The surface that the binder came to cover on prefoldin subunit alpha consisted of short β-strands, the helices beside them and a hydrophobic loop at the end of the chain. It mixed nonpolar patches with acidic and basic side chains. The binder was a 126-residue nanobody with three variable loops, CDR1, CDR2 and CDR3.

Target sequence: MKAVYHASLANGSKAEELLKKDDQVSRGSITLVLASSLGIKEAGYFIIVDADENVLAKADQLLQDVAKRYEQGQEVLNKLQEQEQKAMEGFGSILG

Starting nanobody: EVQLLESGGGEVQPGGSLRLSCAASGFSISRAIMSWYRQAPGKQREWVSTILREGGTAYAESVKGRFTISRDNAKNTLYLQMSSLRAEDTAVYYCAALKFYSFGRNLRRPESYDYWGQGTLVTVKP

Here is the predicted structure of the unmutated complex.
Amino acid sequence: MKAVYHASLANGSKAEELLKKDDQVSRGSITLVLASSLGIKEAGYFIIVDADENVLAKADQLLQDVAKRYEQGQEVLNKLQEQEQKAMEGFGSILG
Amino acid sequence: EVQLLESGGGEVQPGGSLRLSCAASGFSISRAIMSWYRQAPGKQREWVSTILREGGTAYAESVKGRFTISRDNAKNTLYLQMSSLRAEDTAVYYCAALKFYSFGRNLRRPESYDYWGQGTLVTVKP
Repeated sequence: MKAVYHASLANGSKAEELLKKDDQVSRGSITLVLASSLGIKEAGYFIIVDADENVLAKADQLLQDVAKRYEQGQEVLNKLQEQEQKAMEGFGSILG
Repeated sequence: EVQLLESGGGEVQPGGSLRLSCAASGFSISRAIMSWYRQAPGKQREWVSTILREGGTAYAESVKGRFTISRDNAKNTLYLQMSSLRAEDTAVYYCAALKFYSFGRNLRRPESYDYWGQGTLVTVKP
């Protein structure tokens, strides 16, 4: 399952640190992305955690003071996937 | 504990095919960016292919059209299907995993990856 969080510019680094140092959450996938890099009119960062549901509950707890679940999380996931695919195709086409 | 274990290397004639496997443990490969690298004797480690968490793939130009990256999430195993092999494909092939992605990270840099396998040797006869 995937959870999408939104953090201010000031809190993005803190959020990443909290997730990475936790033994359970760090076994999952963690993505940090600047909101403007996805073309979304929000300041700050999106953080994506892909893990089992019980681990996502832990991520909620770890992030409660630095980030919030983002209501339009599916839009963030769609845009991230689009940009990753386009960059990888251009990257692979240009570089090899 | 995370481990990556490559297998399927061997000796093959030019034009032949091999399928490499990378069995992963300690994490789900569907949740990681997975890559293949190779290193020929005396050469730098070279990026070969990447599969993104959502299934998007990319290939080095030297292998495009000949190699296919794929995965089996149920077996937690990454694959590299190699065909039309050439002498210049001779190398030790490595599996690499990236679980902590920051957007804009250079996926072609080996330093970007969290975990590596031990490698499996592919030899294409002259």

All structures and binding changes described here were computed predictions, not measurements. Each mutant was made from the best design so far, called the parent, and replaced it only if predicted to bind better. Residues are numbered sequentially along each chain, not by an antibody scheme, and every mutation belongs to the binder.

## Mutant 1: E54T, A58G and R108G

The starting nanobody could not be placed reliably on the target, so Glu54 and Ala58 in CDR2 and Arg108 in CDR3 had no assignable partners. Together, E54T, A58G and R108G made the predicted interaction neither stronger nor weaker. The placement remained uncertain.

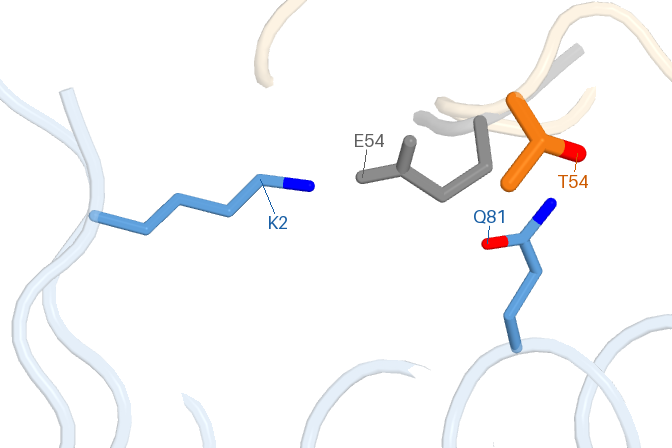
E54T is shown near target Lys2 and Gln81, with the old side chain gray, the new one orange and the target's residues blue. Only one of the repeated predictions is pictured each time, with dashes for its possible hydrogen bonds; the discussion ignores those that don't recur across predictions.

## Mutant 2: F100T and F103R

F100T and F103R exchanged two CDR3 rings, whose partners were unknown, for a small polar side chain and a charged one. The binder was predicted to bind less tightly. Lost hydrophobic surface may have mattered, but there was no dependable structure to confirm it.

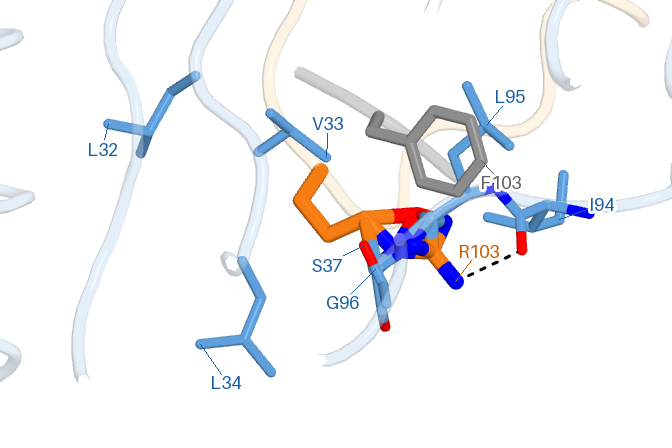
F103R is shown with target Leu32, Val33, Leu34, Ser37, Ile94 and Leu95.

## Mutant 3: F103N, L107I and R108N

F103N, L107I and R108N also altered CDR3 residues with undefined contacts, removing a ring and a positive charge. Their effect on computed binding was essentially nil. With neither parent nor mutant settled on the target, this said little about what a formed interface would tolerate.

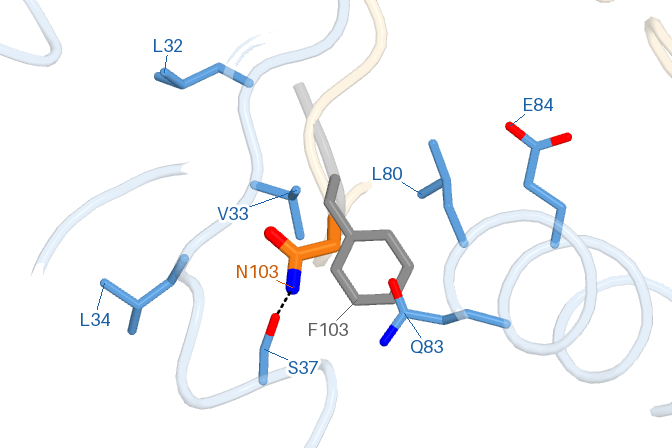
F103N is shown with target Leu32, Val33, Ser37, Leu80, Gln83 and Glu84.

## Mutant 4: R31N, K99R and R108G

R31N in CDR1 joined K99R and R108G in CDR3, replacing basic residues that had no established partners. Relative to the parent, they weakened the predicted interaction. The binder's position was still unresolved, so contacts offered no explanation.

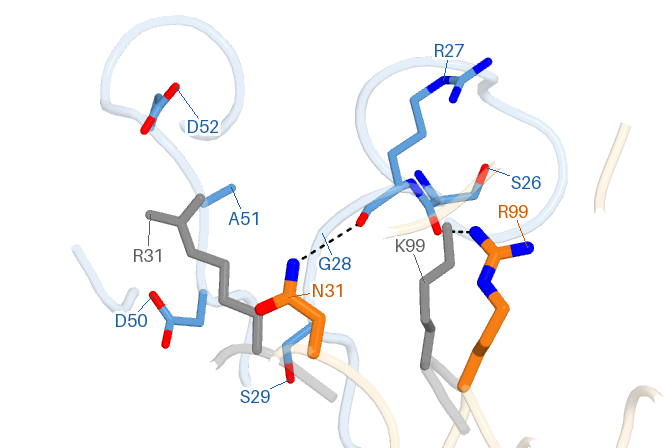
R31N and K99R are shown with target Ser26 to Ser29 and Asp50 to Asp52.

## Mutant 5: E54W and K99L

E54W in CDR2 and K99L in CDR3 put hydrophobic side chains in place of charged ones with unknown contacts. The binder was predicted to bind more tightly, and this mutant became the parent.

A well-defined complex now emerged. Trp54 lay against target Gln81 and hydrogen-bonded to target Glu84, while the backbone of Leu99 paired with that of target Ile30. Leucine may have helped CDR3 settle along the target strand by removing a charge that was costly to bury, although the two mutations were not separated.

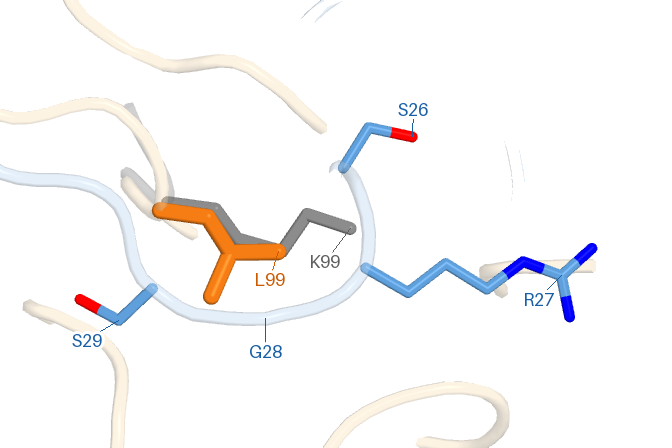
K99L is shown with target Ser26, Arg27, Gly28 and Ser29.

## Mutant 6: F100L and Y101H

F100L changed a ring that rested on target Lys20, Ser26 and Ile30. Y101H changed its neighbor, which touched target Thr31 and formed backbone hydrogen bonds with target Ile30 and Leu32. The pair reduced predicted binding, and the complex lost its definition. One or both of the original side chains probably helped hold CDR3 against the strand.

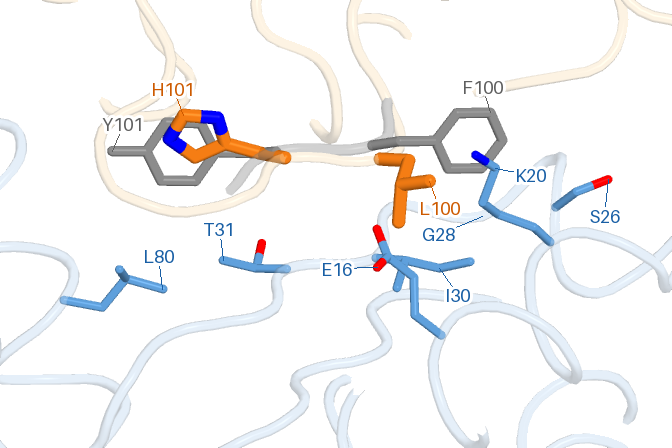
Y101H and F100L are shown with target Glu16, Lys20, Ser26, Ile30 and Thr31.

## Mutant 7: W54S, G56L and R108G

W54S removed the indole that met target Gln81 and Glu84, G56L enlarged a residue that grazed target Met88, and R108G removed a side chain with no lasting partner. These mutations made the modelled interaction weaker.

Ser54 still touched target Gln81 but lacked the hydrogen bond to Glu84. Leu56 reached target Gln85, and Gly108 brushed target Phe91. The lost hydrogen bond was one possible cause, and a more flexible CDR3 another.

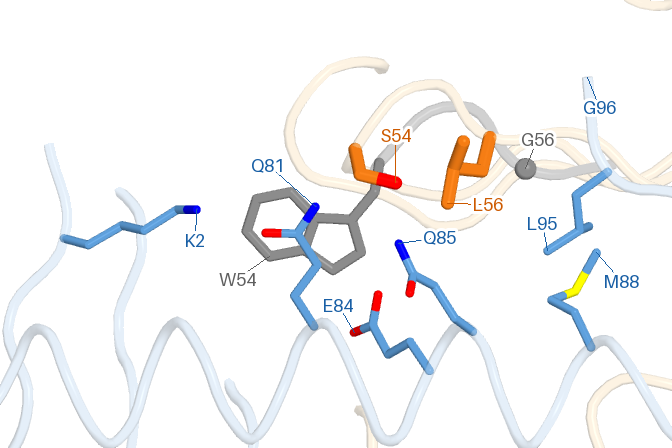
W54S and G56L are shown with target Lys2, Gln81, Glu84, Gln85 and Met88.

## Mutant 8: T50Y

T50Y placed a large aromatic ring in CDR2, where threonine had made no persistent contact with the target. The binder was predicted to bind far less tightly and could no longer be positioned reliably. Tyrosine probably crowded the interface or the neighboring binder residues. A position without contacts did not necessarily have room to spare.

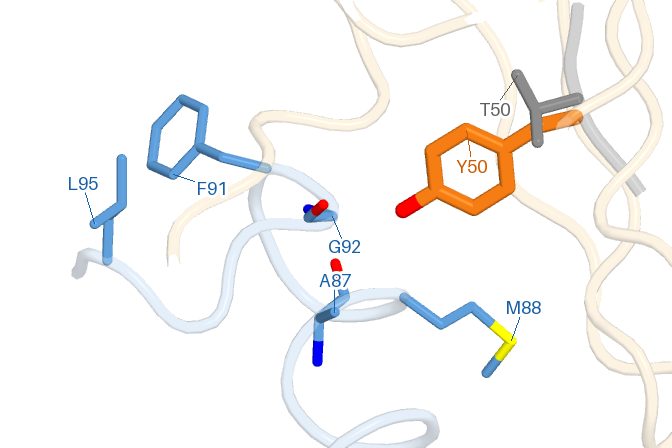
T50Y is shown with target Ala87, Met88, Phe91, Gly92 and Leu95.

## Mutant 9: G56L

G56L alone replaced the glycine that grazed target Met88. It did essentially nothing to predicted binding and was not kept. Leu56 again lay against target Gln85, so this added contact seemed to bring no net benefit. By inference, the loss in mutant 7 arose from W54S, R108G or both.

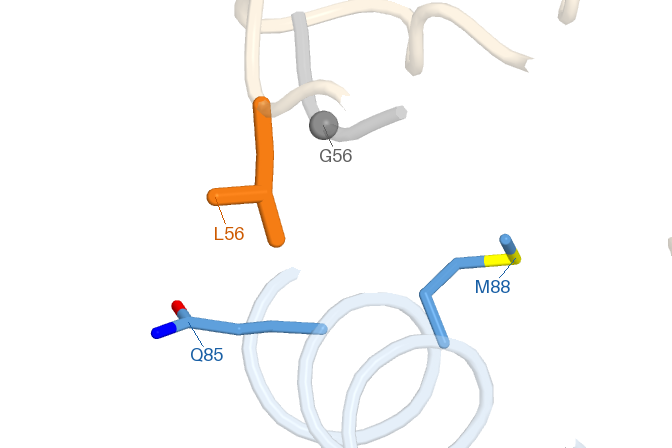
G56L is shown with target Gln85 and Met88.

## Mutant 10: S102R and R105Q

S102R lengthened a CDR3 residue that only skimmed target Glu16 and Leu32, while R105Q neutralized one with no regular partner. Together they strengthened the predicted interaction, and both were carried forward.

Arg102 formed a salt bridge with target Glu16 and lay against target Leu32, whereas Gln105 remained free. Binder Phe103 gained contact with target Leu80, although binder Leu52 and Tyr101 lost their packing against target Glu84 and Thr31, respectively. Arg102 was the likelier contributor, since its charged tip and long aliphatic stem suited a site with an acid beside a leucine.

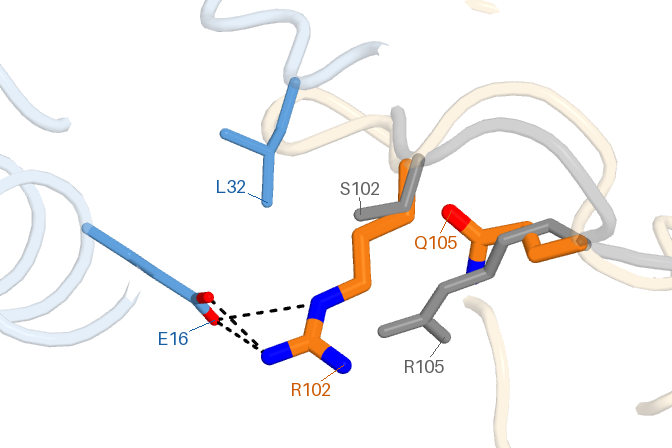
S102R and R105Q are shown with target Glu16 and Leu32.

## Mutant 11: R31K and F103L

R31K and F103L preserved charge and hydrophobicity, respectively. Arg31 had formed salt bridges with target Asp50 and Asp52, packed against Asp50 and Ala51, and bonded to Ser29 through its backbone. Phe103 had paired with the backbone of target Leu32 and nestled among Val33, Ser37, Leu80, Gln83 and Glu84.

The binder was predicted to bind much less tightly, and no reliable complex remained. Lysine lacks arginine's broad hydrogen-bonding group and leucine covers less surface than phenylalanine, so either could have been responsible.

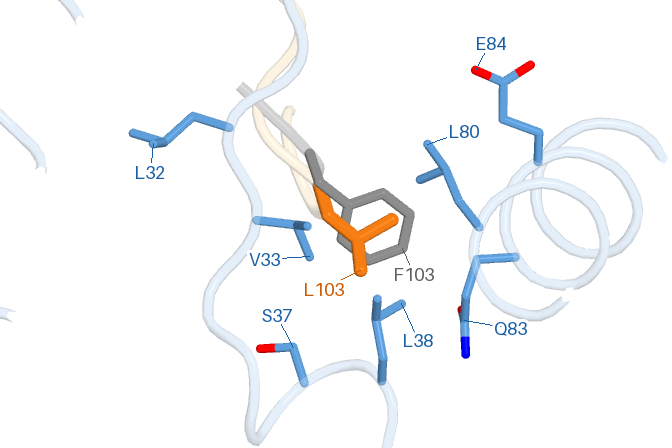
F103L is shown with target Leu32, Val33, Ser37, Leu80, Gln83 and Glu84.

## Mutant 12: L99Y and F100Y

L99Y enlarged a residue that touched target Arg27 and paired with the Ile30 backbone. F100Y added a hydroxyl to the ring lying against target Glu16, Lys20 and Ile30. The effect was a large reduction in computed binding, and the binder's placement became uncertain. This stretch may have had too little space for a larger residue at 99 or no partner for a buried hydroxyl at 100.

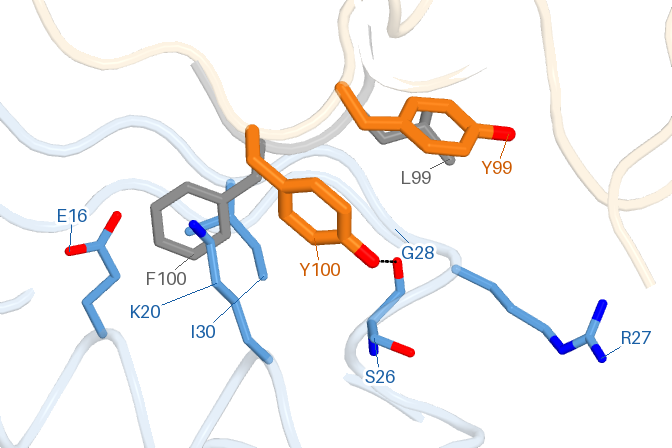
F100Y and L99Y are shown with target Glu16, Lys20, Ser26, Arg27 and Ile30.

## Mutant 13: W54E and Y101R

W54E restored the original glutamate where tryptophan contacted target Gln81 and Glu84. Y101R introduced a charge where the backbone paired with target Ile30 and Leu32. Relative to the parent, the predicted interaction was weaker.

Arg101 kept the backbone bonds and formed a salt bridge with target Glu84, but Glu54 sat close to that same acid, and binder Phe103 lost contact with target Ser37. Repulsion in this arrangement, or loss of the ring at 101, may have outweighed the new salt bridge.

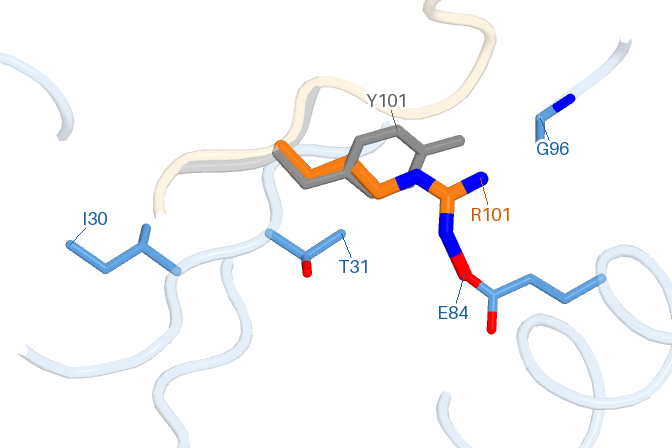
Y101R is shown with target Ile30, Thr31, Glu84 and Gly96.

## Mutant 14: R31N, F103L and L107P

R31N removed the charge paired with target Asp50 and Asp52, F103L shrank the residue between target Val33 and Leu80, and L107P replaced a leucine with no stable contact. The binder was expected to bind less tightly.

It also shifted on the target. Asn31 hydrogen-bonded to target Ser29 and Asp50 but made no salt bridges. Leu103 lost target Leu80, Glu84 and the backbone bond to Leu32, while Pro107 met target Met88. As in mutant 11, the losses at 31 and 103 were plausible causes but could not be told apart.

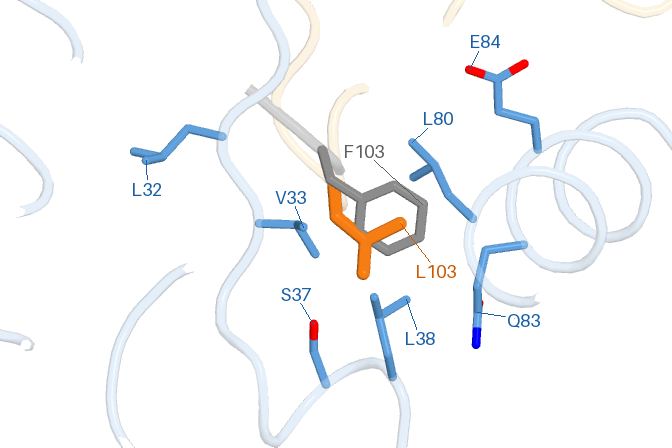
F103L is shown with target Leu32, Val33, Ser37, Leu38, Leu80 and Gln83.

## Mutant 15: S112N

S112N changed a CDR3 serine that had no sustained contact with the target. It improved predicted binding and was kept in the parent. Asn112 made no sustained contact either, so contacts did not explain the gain. An indirect effect on the shape of the loop was possible.

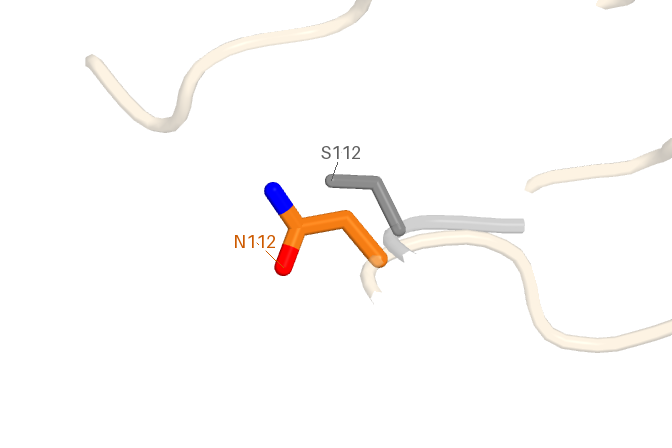
S112N is shown with no target residue close enough to be drawn.

## Mutant 16: F27P and R102K

F27P replaced a CDR1 ring that lightly touched target Arg27. R102K shortened the side chain that bridged to target Glu16, rested on Leu32 and lay near the like charge of Lys20. These mutations made the modelled interaction far weaker.

Pro27 retained the light contact, and Lys102 kept the salt bridge but no longer packed against target Leu32. Charge alone may have been insufficient at 102, or proline may have distorted CDR1.

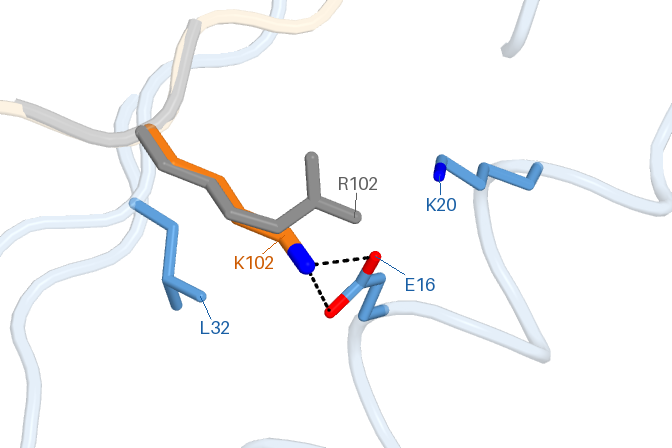
R102K is shown with target Glu16, Lys20 and Leu32.

## Mutant 17: A58H and Y101H

A58H enlarged an alanine that just reached target Met88, Gly92 and Ile94, and Y101H altered the residue paired with target Ile30 and Leu32. The binder was predicted to bind far less tightly.

His101 kept its backbone bonds and touched target Thr31, but the binder moved, with its His58 and Trp47 both against target Met88. Extra bulk at 58 may have forced the shift, although Y101H had also accompanied a loss in mutant 6.

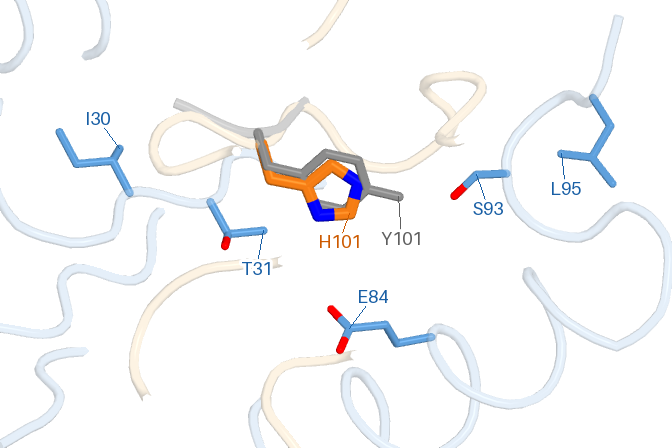
Y101H is shown with target Ile30, Thr31, Glu84, Ser93 and Leu95.

## Mutant 18: F103M and R108S

F103M replaced the ring that now contacted target Val33, Ser37, Leu38, Leu80 and Gln83. R108S shortened a side chain that had come to rest on target Ile94. The combination reduced computed binding.

Met103 preserved the backbone bond to target Leu32 and most of the packing, but missed Leu80. Binder Ser108, Ala58 and Leu107 all met target Phe91. These new contacts apparently did not make up for those lost.

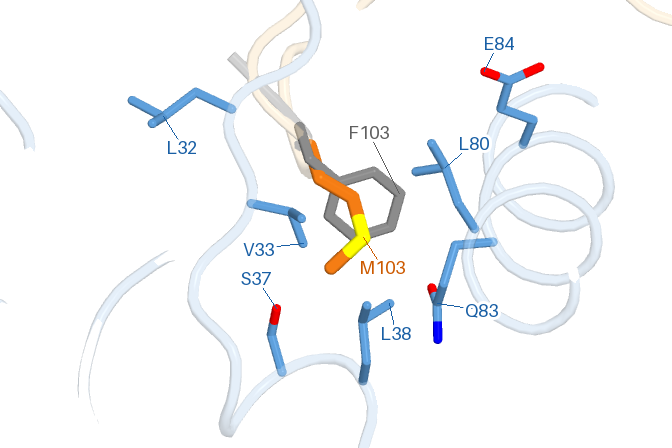
F103M is shown with target Leu32, Val33, Ser37, Leu38, Leu80 and Gln83.

## Mutant 19: W54E, Y59F and Q105R

W54E replaced the tryptophan now lying against target Glu84 and Met88. Y59F removed the hydroxyl from a CDR2 residue that grazed target Ser93, and Q105R restored arginine where glutamine had no regular partner. Together they made the predicted interaction stronger, and all were kept.

Glu54 formed a salt bridge with target Lys2, Phe59 had no lasting contact, and Arg105 brushed target Ile94. Binder Phe100 exchanged target Glu16 for Ser26, binder Leu99 left target Arg27, and binder Arg102 no longer lay close to target Lys20.

In mutant 13, Glu54 had faced an acid, whereas here it found a base, which suggested that its value depended on its surroundings. Relief of repulsion at Arg102 may also have helped, and no single mutation could be credited.

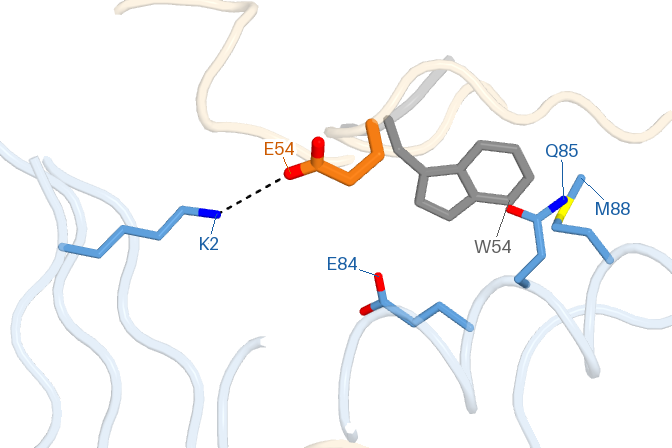
W54E is shown with target Lys2, Glu84, Gln85 and Met88.

## What the predictions favored

Mutant 19 was the best design overall, with far better predicted binding than the starting nanobody. Positions 54 and 105 had returned to their original residues, leaving Y59F, K99L, S102R and S112N as the net changes.

Final nanobody: EVQLLESGGGEVQPGGSLRLSCAASGFSISRAIMSWYRQAPGKQREWVSTILREGGTAFAESVKGRFTISRDNAKNTLYLQMSSLRAEDTAVYYCAALLFYRFGRNLRRPENYDYWGQGTLVTVKP

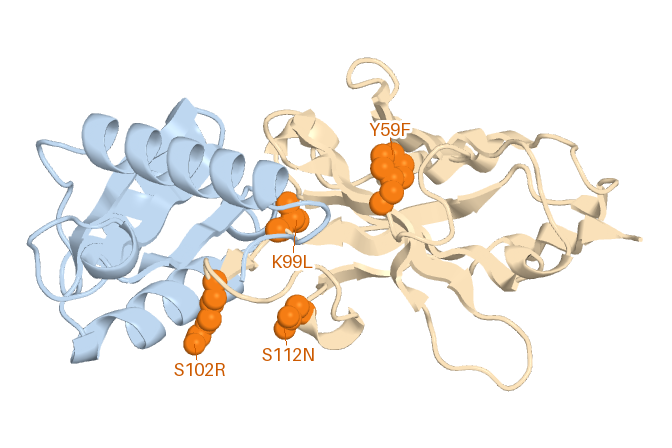
The whole final complex is shown with the target pale blue, the binder pale orange and the side chains that differ from the start as orange spheres.

The predictions favored a binder whose residues 99 to 103 paired, backbone to backbone, with the target strand from Ile30 to Leu32. The preferred side chains were leucine at 99, phenylalanine at 100 against target Lys20, Ser26 and Ile30, and tyrosine at 101 over target Thr31. Arginine at 102 engaged both target Glu16 and Leu32, and phenylalanine at 103 spanned target Val33, Leu80 and Gln83.

Around this core, the favored design matched charges: binder Arg31 with target Asp50 and Asp52, binder Arg53 with target Glu84, and binder Glu54 with target Lys2. Nonpolar binder residues covered the end of the target chain, with Leu52 and Ala58 on target Met88, and Leu107 on target Ile94 and Leu95. Positions 52 and 53 were never varied, and asparagine at 112 was favored without a direct contact.

The clearest thing to avoid was a bulky ring at binder position 50. Evidence from combined mutations also argued against replacing the aromatic residues at 100, 101 and 103, enlarging Ala58 or Leu99, and treating lysine as equivalent to arginine at 31 or 102. Added contacts did not improve predicted binding when they came at the expense of these core side chains.